Researcher: The target is methylmalonyl-CoA epimerase from the Bacteroidota/Chlorobiota group: MHRINHIGVAVRSLGTSADLFARLFGAPPAHTEHVEEQRADIAFFPVGGSSVELIESTAPDSAIAKFIAKRGEGIHHICLEVSDIDGEIARLKGLGFVFVNDVPGDGGHGMRVAFLHPSSTNGVLVELCEPMSGAAVP

The starting antibody Fv, numbered sequentially along each chain (H: heavy, L: light), is: VH: QVQLVQSGAEVKKPGSSVKVSCKTSGGTFSPRFMNWVRQAPGQGPEWMGRVLARHGIINYAQKFQGRITITADKSTSTAYMELSSLTSEDTAIYYCARPKGKVGAFQFAYWGQGTLVTVSS VL: QSVLTQPPSASGTPGQRVTISCSGSSSNIGGLFVNWYQHLPGTAPKLLMSSWGERASGVPARFSGSKSGTSASLAISGLRSEDEADYYCASIAGNINSSVFGGGTKLTVL

This is the structural model for those sequences.
Amino acid sequence: MHRINHIGVAVRSLGTSADLFARLFGAPPAHTEHVEEQRADIAFFPVGGSSVELIESTAPDSAIAKFIAKRGEGIHHICLEVSDIDGEIARLKGLGFVFVNDVPGDGGHGMRVAFLHPSSTNGVLVELCEPMSGAAVP
Amino acid sequence: QVQLVQSGAEVKKPGSSVKVSCKTSGGTFSPRFMNWVRQAPGQGPEWMGRVLARHGIINYAQKFQGRITITADKSTSTAYMELSSLTSEDTAIYYCARPKGKVGAFQFAYWGQGTLVTVSS
Amino acid sequence: QSVLTQPPSASGTPGQRVTISCSGSSSNIGGLFVNWYQHLPGTAPKLLMSSWGERASGVPARFSGSKSGTSASLAISGLRSEDEADYYCASIAGNINSSVFGGGTKLTVL
Repeated sequence: MHRINHIGVAVRSLGTSADLFARLFGAPPAHTEHVEEQRADIAFFPVGGSSVELIESTAPDSAIAKFIAKRGEGIHHICLEVSDIDGEIARLKGLGFVFVNDVPGDGGHGMRVAFLHPSSTNGVLVELCEPMSGAAVP
Repeated sequence: QVQLVQSGAEVKKPGSSVKVSCKTSGGTFSPRFMNWVRQAPGQGPEWMGRVLARHGIINYAQKFQGRITITADKSTSTAYMELSSLTSEDTAIYYCARPKGKVGAFQFAYWGQGTLVTVSS
Repeated sequence: QSVLTQPPSASGTPGQRVTISCSGSSSNIGGLFVNWYQHLPGTAPKLLMSSWGERASGVPARFSGSKSGTSASLAISGLRSEDEADYYCASIAGNINSSVFGGGTKLTVL
């Protein structure tokens, strides 16, 4: 584990939450983006090389919408950046962690990703991400 | 392009109520806050409240708490503002206004044409 | 509640630079944003500057804004007769879910 890449925060409305978090961080979000694959609009707040991502669902059947329906607004997942995702999956499986998928998938933006099952992490959804190019890991 | 079309001018007696409509065309309605702003003669604009139709989120300015009701009808893409217990001081042009995007909810890029409400005996 | 204070009037001649101030508090401008609007008689207000001093789409480059501490400034360079209007700042009303406008500045172009 090198660092937290990002923390995803499920919100009902960017119209309310983006201003709240801009006040918290003393700056507007650096970027906003519609991500059709996730059926979400995302506002990005860079924090010390990591990012806090506010995620608003655009559809009733998204993972974010389901999370809010069951648990309300809050932290949805934590993404941990790793240099060798295949090695890290093997190491963590050897320690008894459970994976949703133990073969890394495409996480977009040049990232390979894998998810730990929340059953082995106290109900916390943990994502591992690996940058694909050597430029991202000197 | 997004257009906000408001209901026509109204003349009201003191103590009555007025309900102004604002219909959105040419863009999305329910995921954006719709705001209500009025401007009385010789005065600056005054924010009254807002609604987010998708989630039923409503906020009112403290000055209007108890007299104002803001609603939305997703099926017609129309927001409504009702102000009760009218006095002559409520004579103003009433505007609906909204942001362009979801971020910057108080950056009113789009405005309705305005609805003149005159309160007189 | 927090009040946004503007000078009631300002003036300049064509070609000059004029600034309009807006004073707030730590609970509004100092804590978040300021927006600027131009209001011409008989029309709806027009957004000029959005949060953090950025110009709204279609607004001429001669309009600029700044924010420092609990205060903000709108500057108009190369003043033109069509700039004669009322100018309003706006921010939150002390809580994040409410907005407030300043009292306004009437700009006269001599």

Modeller: Every structure and outcome here is a prediction model's view of the interface, with nothing measured in a laboratory.

Researcher: Round 1 pairs H:A105G in CDR-H3 with L:L32Q in CDR-L1. What happens?

Modeller: Predicted affinity rises sharply, and both replacements are carried forward. H:A105 rests against target G15, whereas the glycine hydrogen-bonds through its backbone to target D19. Losing the methyl may let the loop settle closer to that helix. L:L32 lies against target D19, A22 and R23, while the glutamine makes no lasting contact.

Elsewhere, H:R50 gains a hydrogen bond to target T16, H:R54 a salt bridge to D41, and H:H55 a hydrogen bond to E56. H:K102 lets go of E56, and H:H55 stops packing against R12. Neither replacement can take the credit alone.

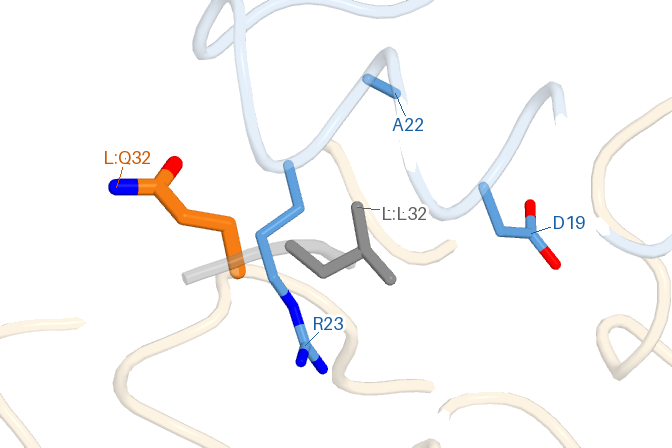
L:L32Q near target D19, A22 and R23, with the old side chain gray, the new one orange and target residues blue. These views use one predicted model apiece and draw its polar contacts as dashes; the text counts only contacts that most of the models share.

Researcher: Round 2 makes H:R50K and H:L52R, both in CDR-H2, on that new best design.

Modeller: The calculation strongly disfavors the pair. The shorter lysine only grazes target T16, losing the arginine's hydrogen bond. H:R52 does more than the leucine, which just brushes target S13: it packs there, hydrogen-bonds to the R12 backbone and forms a salt bridge with E56. But H:H55 loses its bond to E56 and H:F33 leaves G15, so the new contacts may come at the expense of established ones.

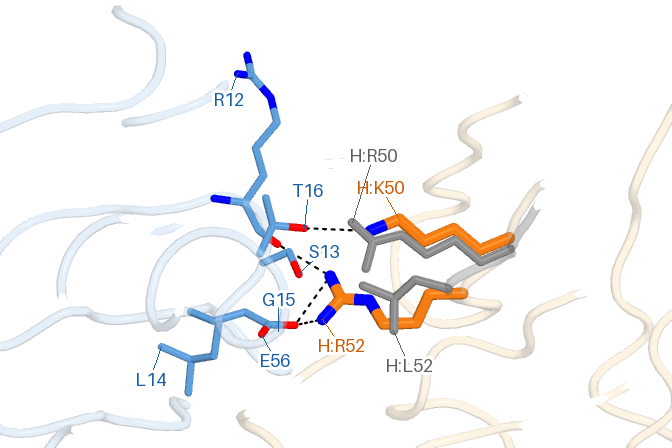
H:R50K and H:L52R near target R12, S13, T16 and E56.

Researcher: What about L:G31E in CDR-L1 for round 3?

Modeller: It is predicted to be very harmful. The glycine is at the fringe of target R23, so a glutamate might seem a natural partner, yet the variant has no reliable docked position. Perhaps the loop needs glycine's backbone freedom, though the contacts don't settle it.

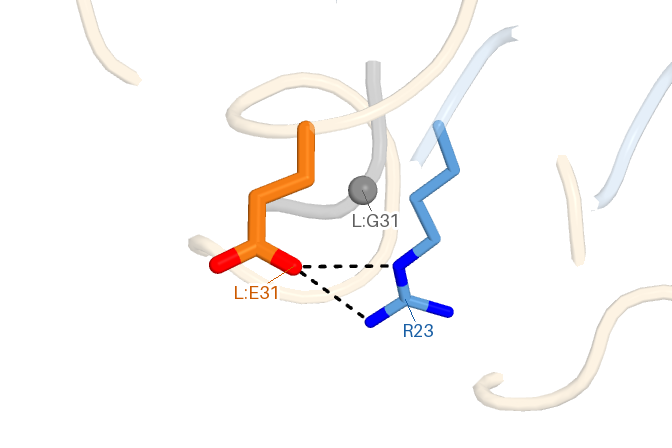
L:G31E beside target R23.

Researcher: Round 4 combines H:L52T with H:F106L in CDR-H3.

Modeller: Predicted affinity falls steeply, and the antibody can't be placed with confidence. H:L52 and H:F106 only skim target S13 and D19, respectively, so lost contacts explain little. Either larger side chain may help support the binding loops.

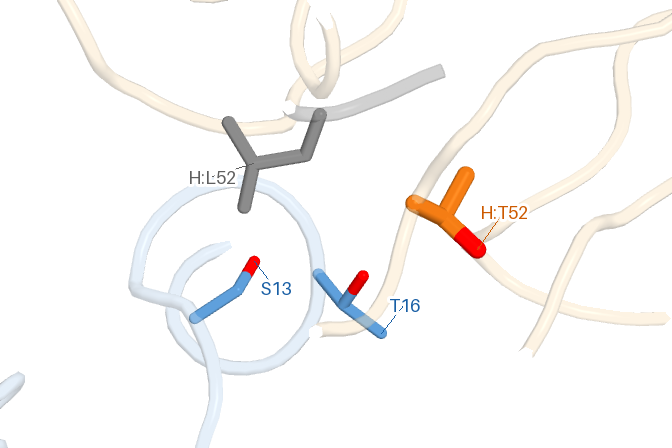
H:L52T, overlaid on the earlier pose, near target S13 and T16.

Researcher: How does H:R54Q in CDR-H2 fare in round 5?

Modeller: It is computed to be highly unfavorable. The arginine forms salt bridges with target D41 and E56, both on strands, and leans on T58. Glutamine is shorter and neutral, and no dependable pose emerges with it. This acidic patch appears to need a long, positive side chain.

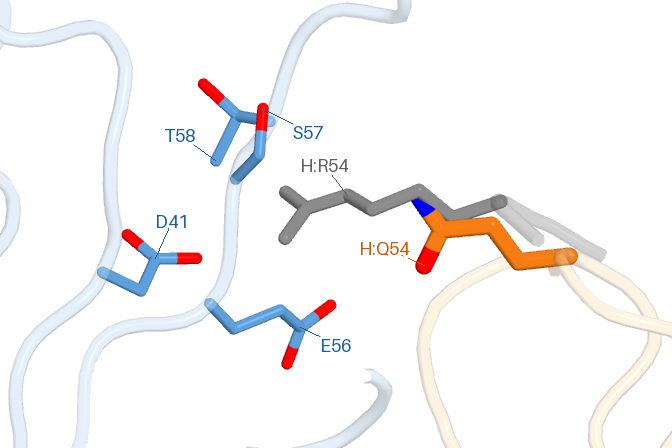
H:R54Q with target D41, E56, S57 and T58.

Researcher: Round 6 tries H:R50F alone.

Modeller: Predicted affinity drops a long way, leaving the binding mode uncertain. Phenylalanine cannot supply the arginine's hydrogen bond to target T16. Lysine also misses that bond in round 2, which suggests that arginine's reach and hydrogen-bond donors matter beyond charge alone.

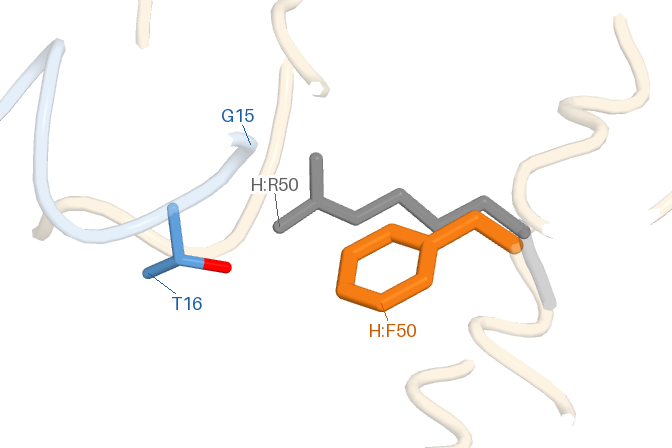
H:R50F, overlaid on the earlier pose, near target G15 and T16.

Researcher: And round 7, with H:F33R in CDR-H1 and H:G104Q in CDR-H3?

Modeller: Together they are heavily disfavored by the calculation, with no trustworthy complex. H:F33 covers target G15, where the absence of a side chain leaves the helix open to a flat ring. H:G104 is just within reach of target D19. Arginine may be a poor cover, or glutamine may crowd the loop; the two effects can't be separated.

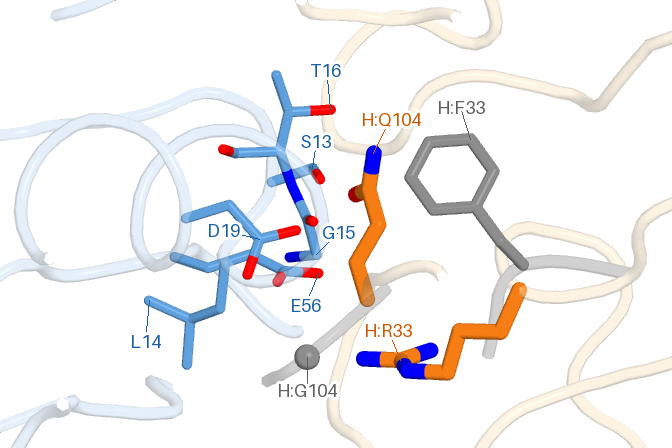
H:F33R and H:G104Q, overlaid on the earlier pose, near target G15, T16 and D19.

Researcher: Round 8 is H:H55R, in CDR-H2.

Modeller: That is predicted to do substantial harm. The histidine packs against target E56 and hydrogen-bonds to both it and the S57 backbone. Arginine would complement the glutamate's charge, but the variant finds no convincing fit. The compact ring probably places its bonding atoms where a longer side chain cannot.

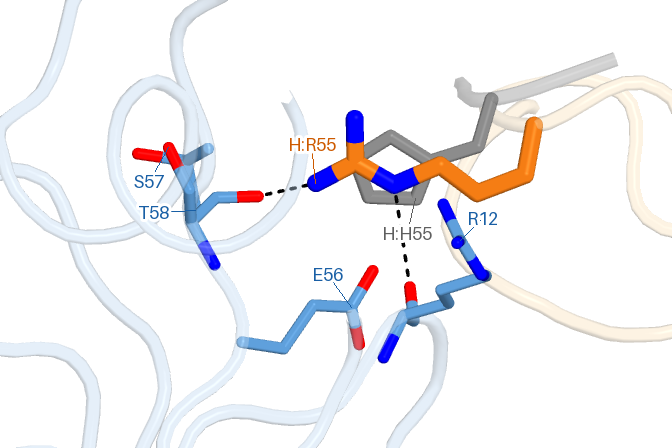
H:H55R among target R12, E56, S57 and T58.

Researcher: Round 9 changes position 33 on both chains, with H:F33Y and L:F33R.

Modeller: The combination is computed to be very unfavorable, and its placement is unresolved. L:F33, in CDR-L1, lies across target D19, A22 and R23. Arginine there gives up the aromatic face and could repel R23. H:F33Y adds a hydroxyl to the ring over target G15, which might also contribute.

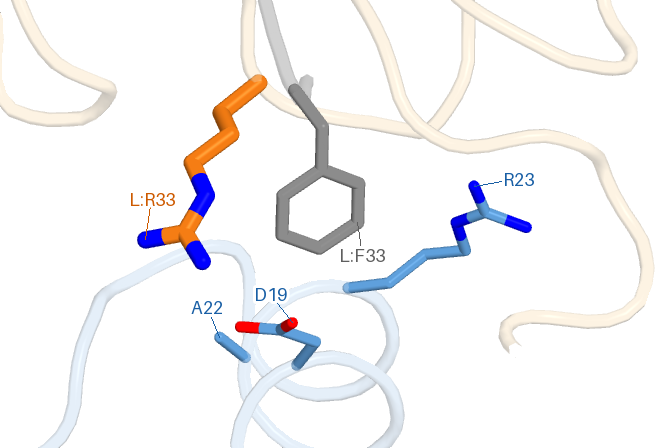
L:F33R, overlaid on the earlier pose, near target D19, A22 and R23.

Researcher: What do H:L52P and the CDR-L3 replacement L:G94E do in round 10?

Modeller: Predicted affinity falls markedly, and no credible pose remains. L:G94 hydrogen-bonds through its backbone to target R23, and a side chain could disturb that geometry despite the attractive charge. H:L52 hardly meets target S13, but proline might reshape CDR-H2, whose other residues make several bonds.

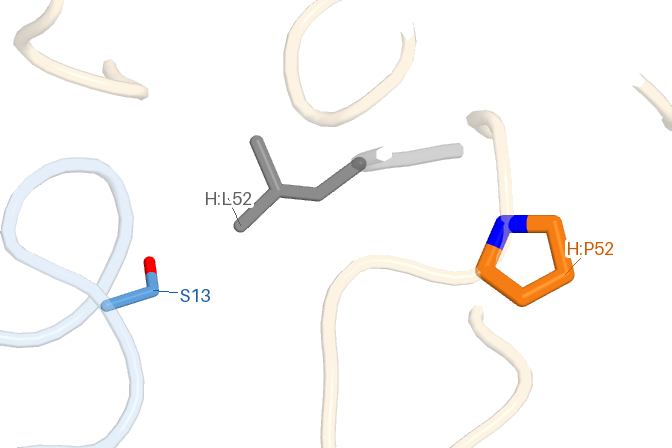
H:L52P, overlaid on the earlier pose, beside target S13.

Researcher: Round 11 has H:V103M, in CDR-H3.

Modeller: The calculation disfavors it, though less severely. Methionine touches the same target residues as valine, A18, P29 and T32, so its extra length finds no new partner. Meanwhile L:G94 loses its backbone bond to target R23. The larger side chain may nudge the antibody out of position.

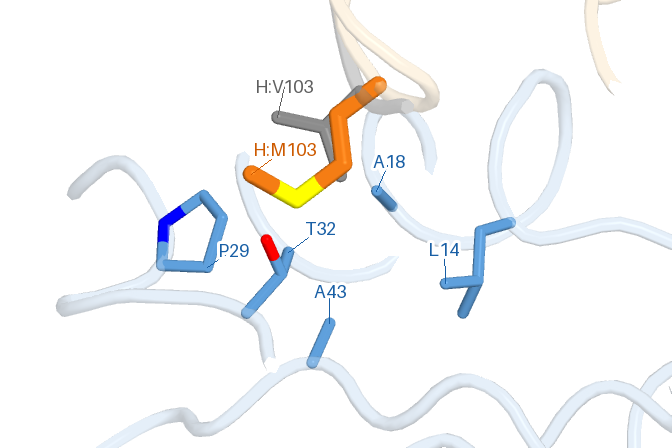
H:V103M among target L14, A18, P29, T32 and A43.

Researcher: Next door, round 12 makes H:K102I.

Modeller: This is predicted to be severely harmful. The lysine packs against target D41, forms a salt bridge with it, and shares a backbone-to-backbone hydrogen bond with G15. Isoleucine touches L14 and D41 but keeps neither polar link. CDR-H2 also loosens: H:R50 loses its bond to target T16, H:H55 its bond to the S57 backbone, and H:I57 its contact with R12.

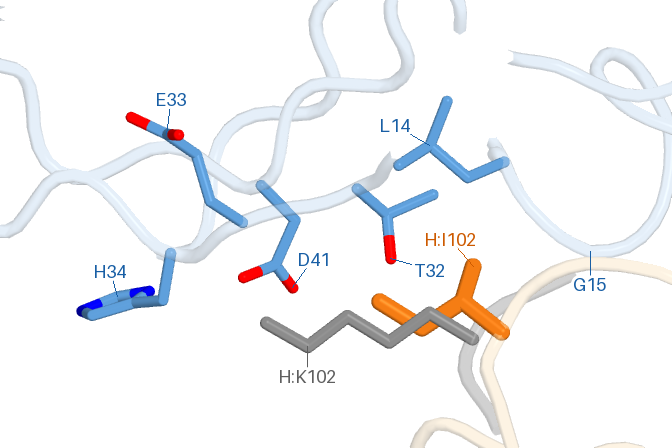
H:K102I near target L14, G15, H34 and D41.

Researcher: Round 13 tries H:K102P at the same position.

Modeller: Predicted affinity falls, but by less than with isoleucine. Proline also contacts target L14 and D41 without a salt bridge, yet it preserves the backbone bond to G15, which may soften the loss. H:R54 trades target D41 and T58 for the S57 backbone, and H:H55 loses its bond to E56. Added packing by H:H55 on target R12 and H:V103 on L14 doesn't compensate. Both variants suggest that the charge at H:102 matters.

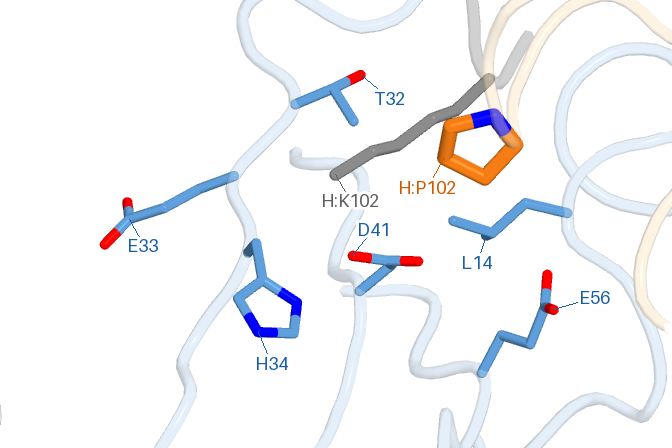
H:K102P near target L14, D41 and E56.

Researcher: Round 14 joins H:F33I with H:I57Q in CDR-H2.

Modeller: The pair is strongly disfavored by the calculation, which gives no firm docking. H:F33 has its ring over target G15, and H:I57 rests against the loop residue R12. One replacement swaps a flat surface for a branched one and the other makes a nonpolar contact polar, so either could be responsible.

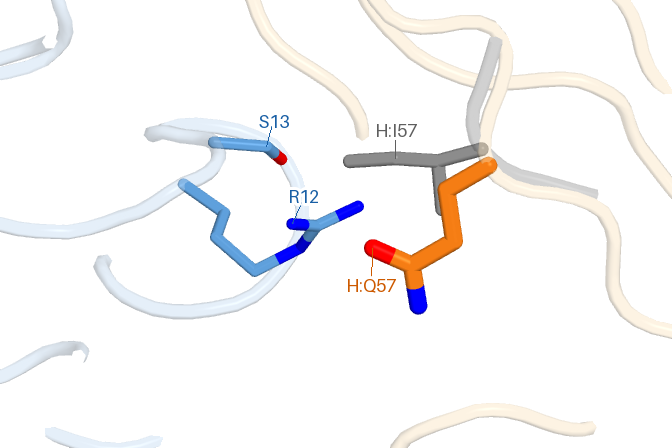
H:I57Q, overlaid on the earlier pose, near target R12 and S13.

Researcher: What does L:V34P in CDR-L1 give in round 15?

Modeller: It is computed to be favorable, and joins the round 1 replacements in the best design so far. Neither valine nor proline has a stable contact with the target, so the contacts don't explain the gain. Proline restricts the backbone and might steady the loop, but that is conjecture.

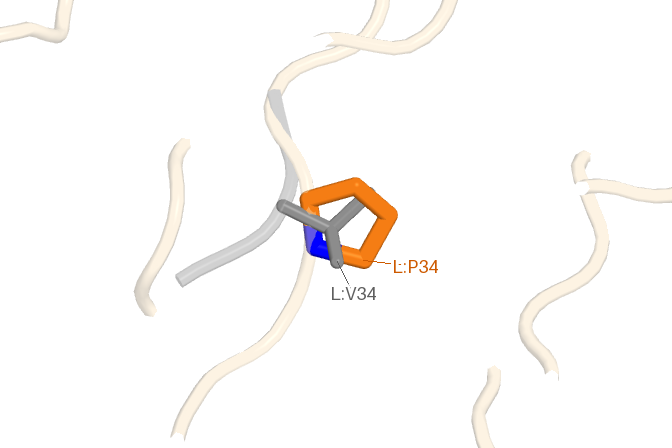
L:V34P, with no target residue close enough to be drawn.

Researcher: Round 16 adds H:G105Y and, in CDR-L3, L:I92L to that design.

Modeller: Predicted affinity plunges, with no well-defined complex. Both original residues meet target D19, H:G105 through a backbone hydrogen bond and L:I92 by packing. Tyrosine probably lacks room so near the helix, consistent with round 1, although leucine's different branching could share the blame.

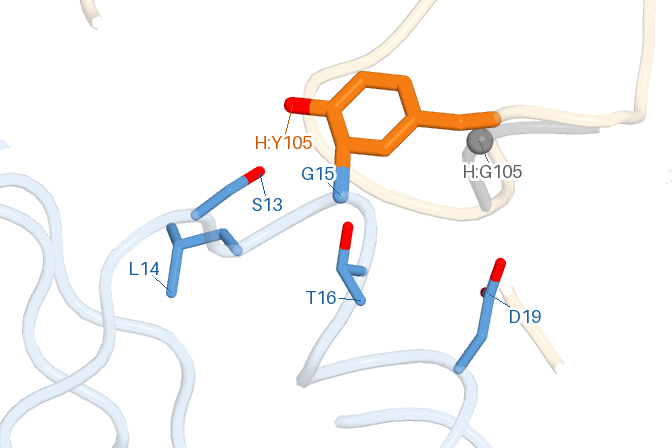
H:G105Y near target G15, T16 and D19.

Researcher: Round 17 combines H:I57E with H:K102I.

Modeller: They are computed to be deeply unfavorable. H:E57 exchanges the isoleucine's packing on target R12 for hydrogen bonds to S13 and T16. H:I102 again touches target L14 and D41 while forfeiting the salt bridge and the G15 bond.

Backbone bonds appear from H:G104 to target D19 and from L:S27 to R23, and L:W52 reaches A22. However, H:V103 and L:W52 both leave target P29, and L:I96 leaves D19. H:K102I is already predicted to be harmful alone, so this shows only that the glutamate doesn't rescue it.

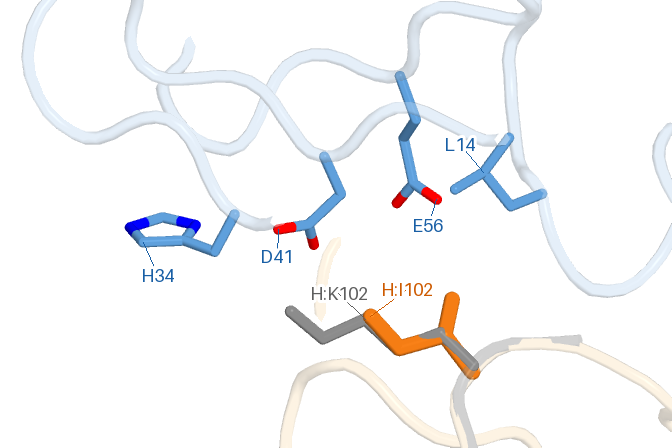
H:K102I with target L14, H34, D41 and E56.

Researcher: Which design comes out best overall?

Modeller: The round 15 design, carrying H:A105G, L:L32Q and L:V34P. The calculation favors it greatly over the start, with moderate confidence in its interface. Its sequence is: VH: QVQLVQSGAEVKKPGSSVKVSCKTSGGTFSPRFMNWVRQAPGQGPEWMGRVLARHGIINYAQKFQGRITITADKSTSTAYMELSSLTSEDTAIYYCARPKGKVGGFQFAYWGQGTLVTVSS VL: QSVLTQPPSASGTPGQRVTISCSGSSSNIGGQFPNWYQHLPGTAPKLLMSSWGERASGVPARFSGSKSGTSASLAISGLRSEDEADYYCASIAGNINSSVFGGGTKLTVL

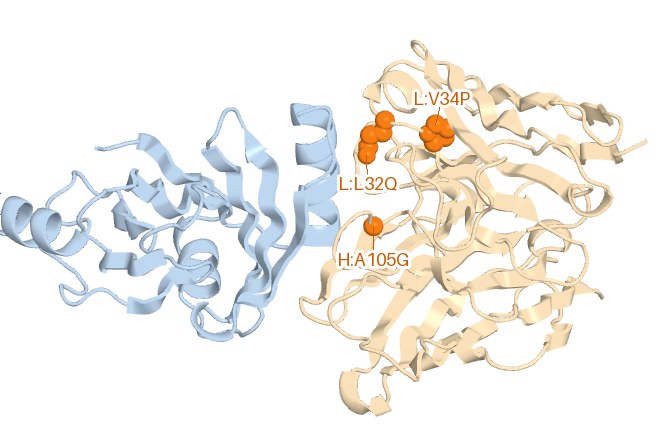
The final complex, with the target pale blue, the binder pale orange and side chains that differ from the start as orange spheres.

Researcher: So what does this target want from a binder?

Modeller: The predictions favor long, positive side chains at the acidic strands, with H:R54 reaching target D41 and E56 and H:K102 reaching D41. Nearby, they favor a compact histidine at H:55 for target E56 and the neighboring backbone, and arginine at H:50 for T16.

Along the helix, they favor close backbone contacts: H:K102 with target G15, H:G105 with D19 and L:G94 with R23. Nonpolar side chains surround these, with H:F33 over target G15, H:I57 on R12, L:I92 and L:I96 at D19, L:W52 on P28 and P29, and a small valine at H:103. Away from the contacts, proline is favored at L:34.

The predictions argue against neutralizing H:R54 or H:K102, lengthening H:H55 or H:V103, and adding a charge merely because an opposite one lies nearby. Glycines facing the helix also look best left small, although most of that evidence comes from paired replacements.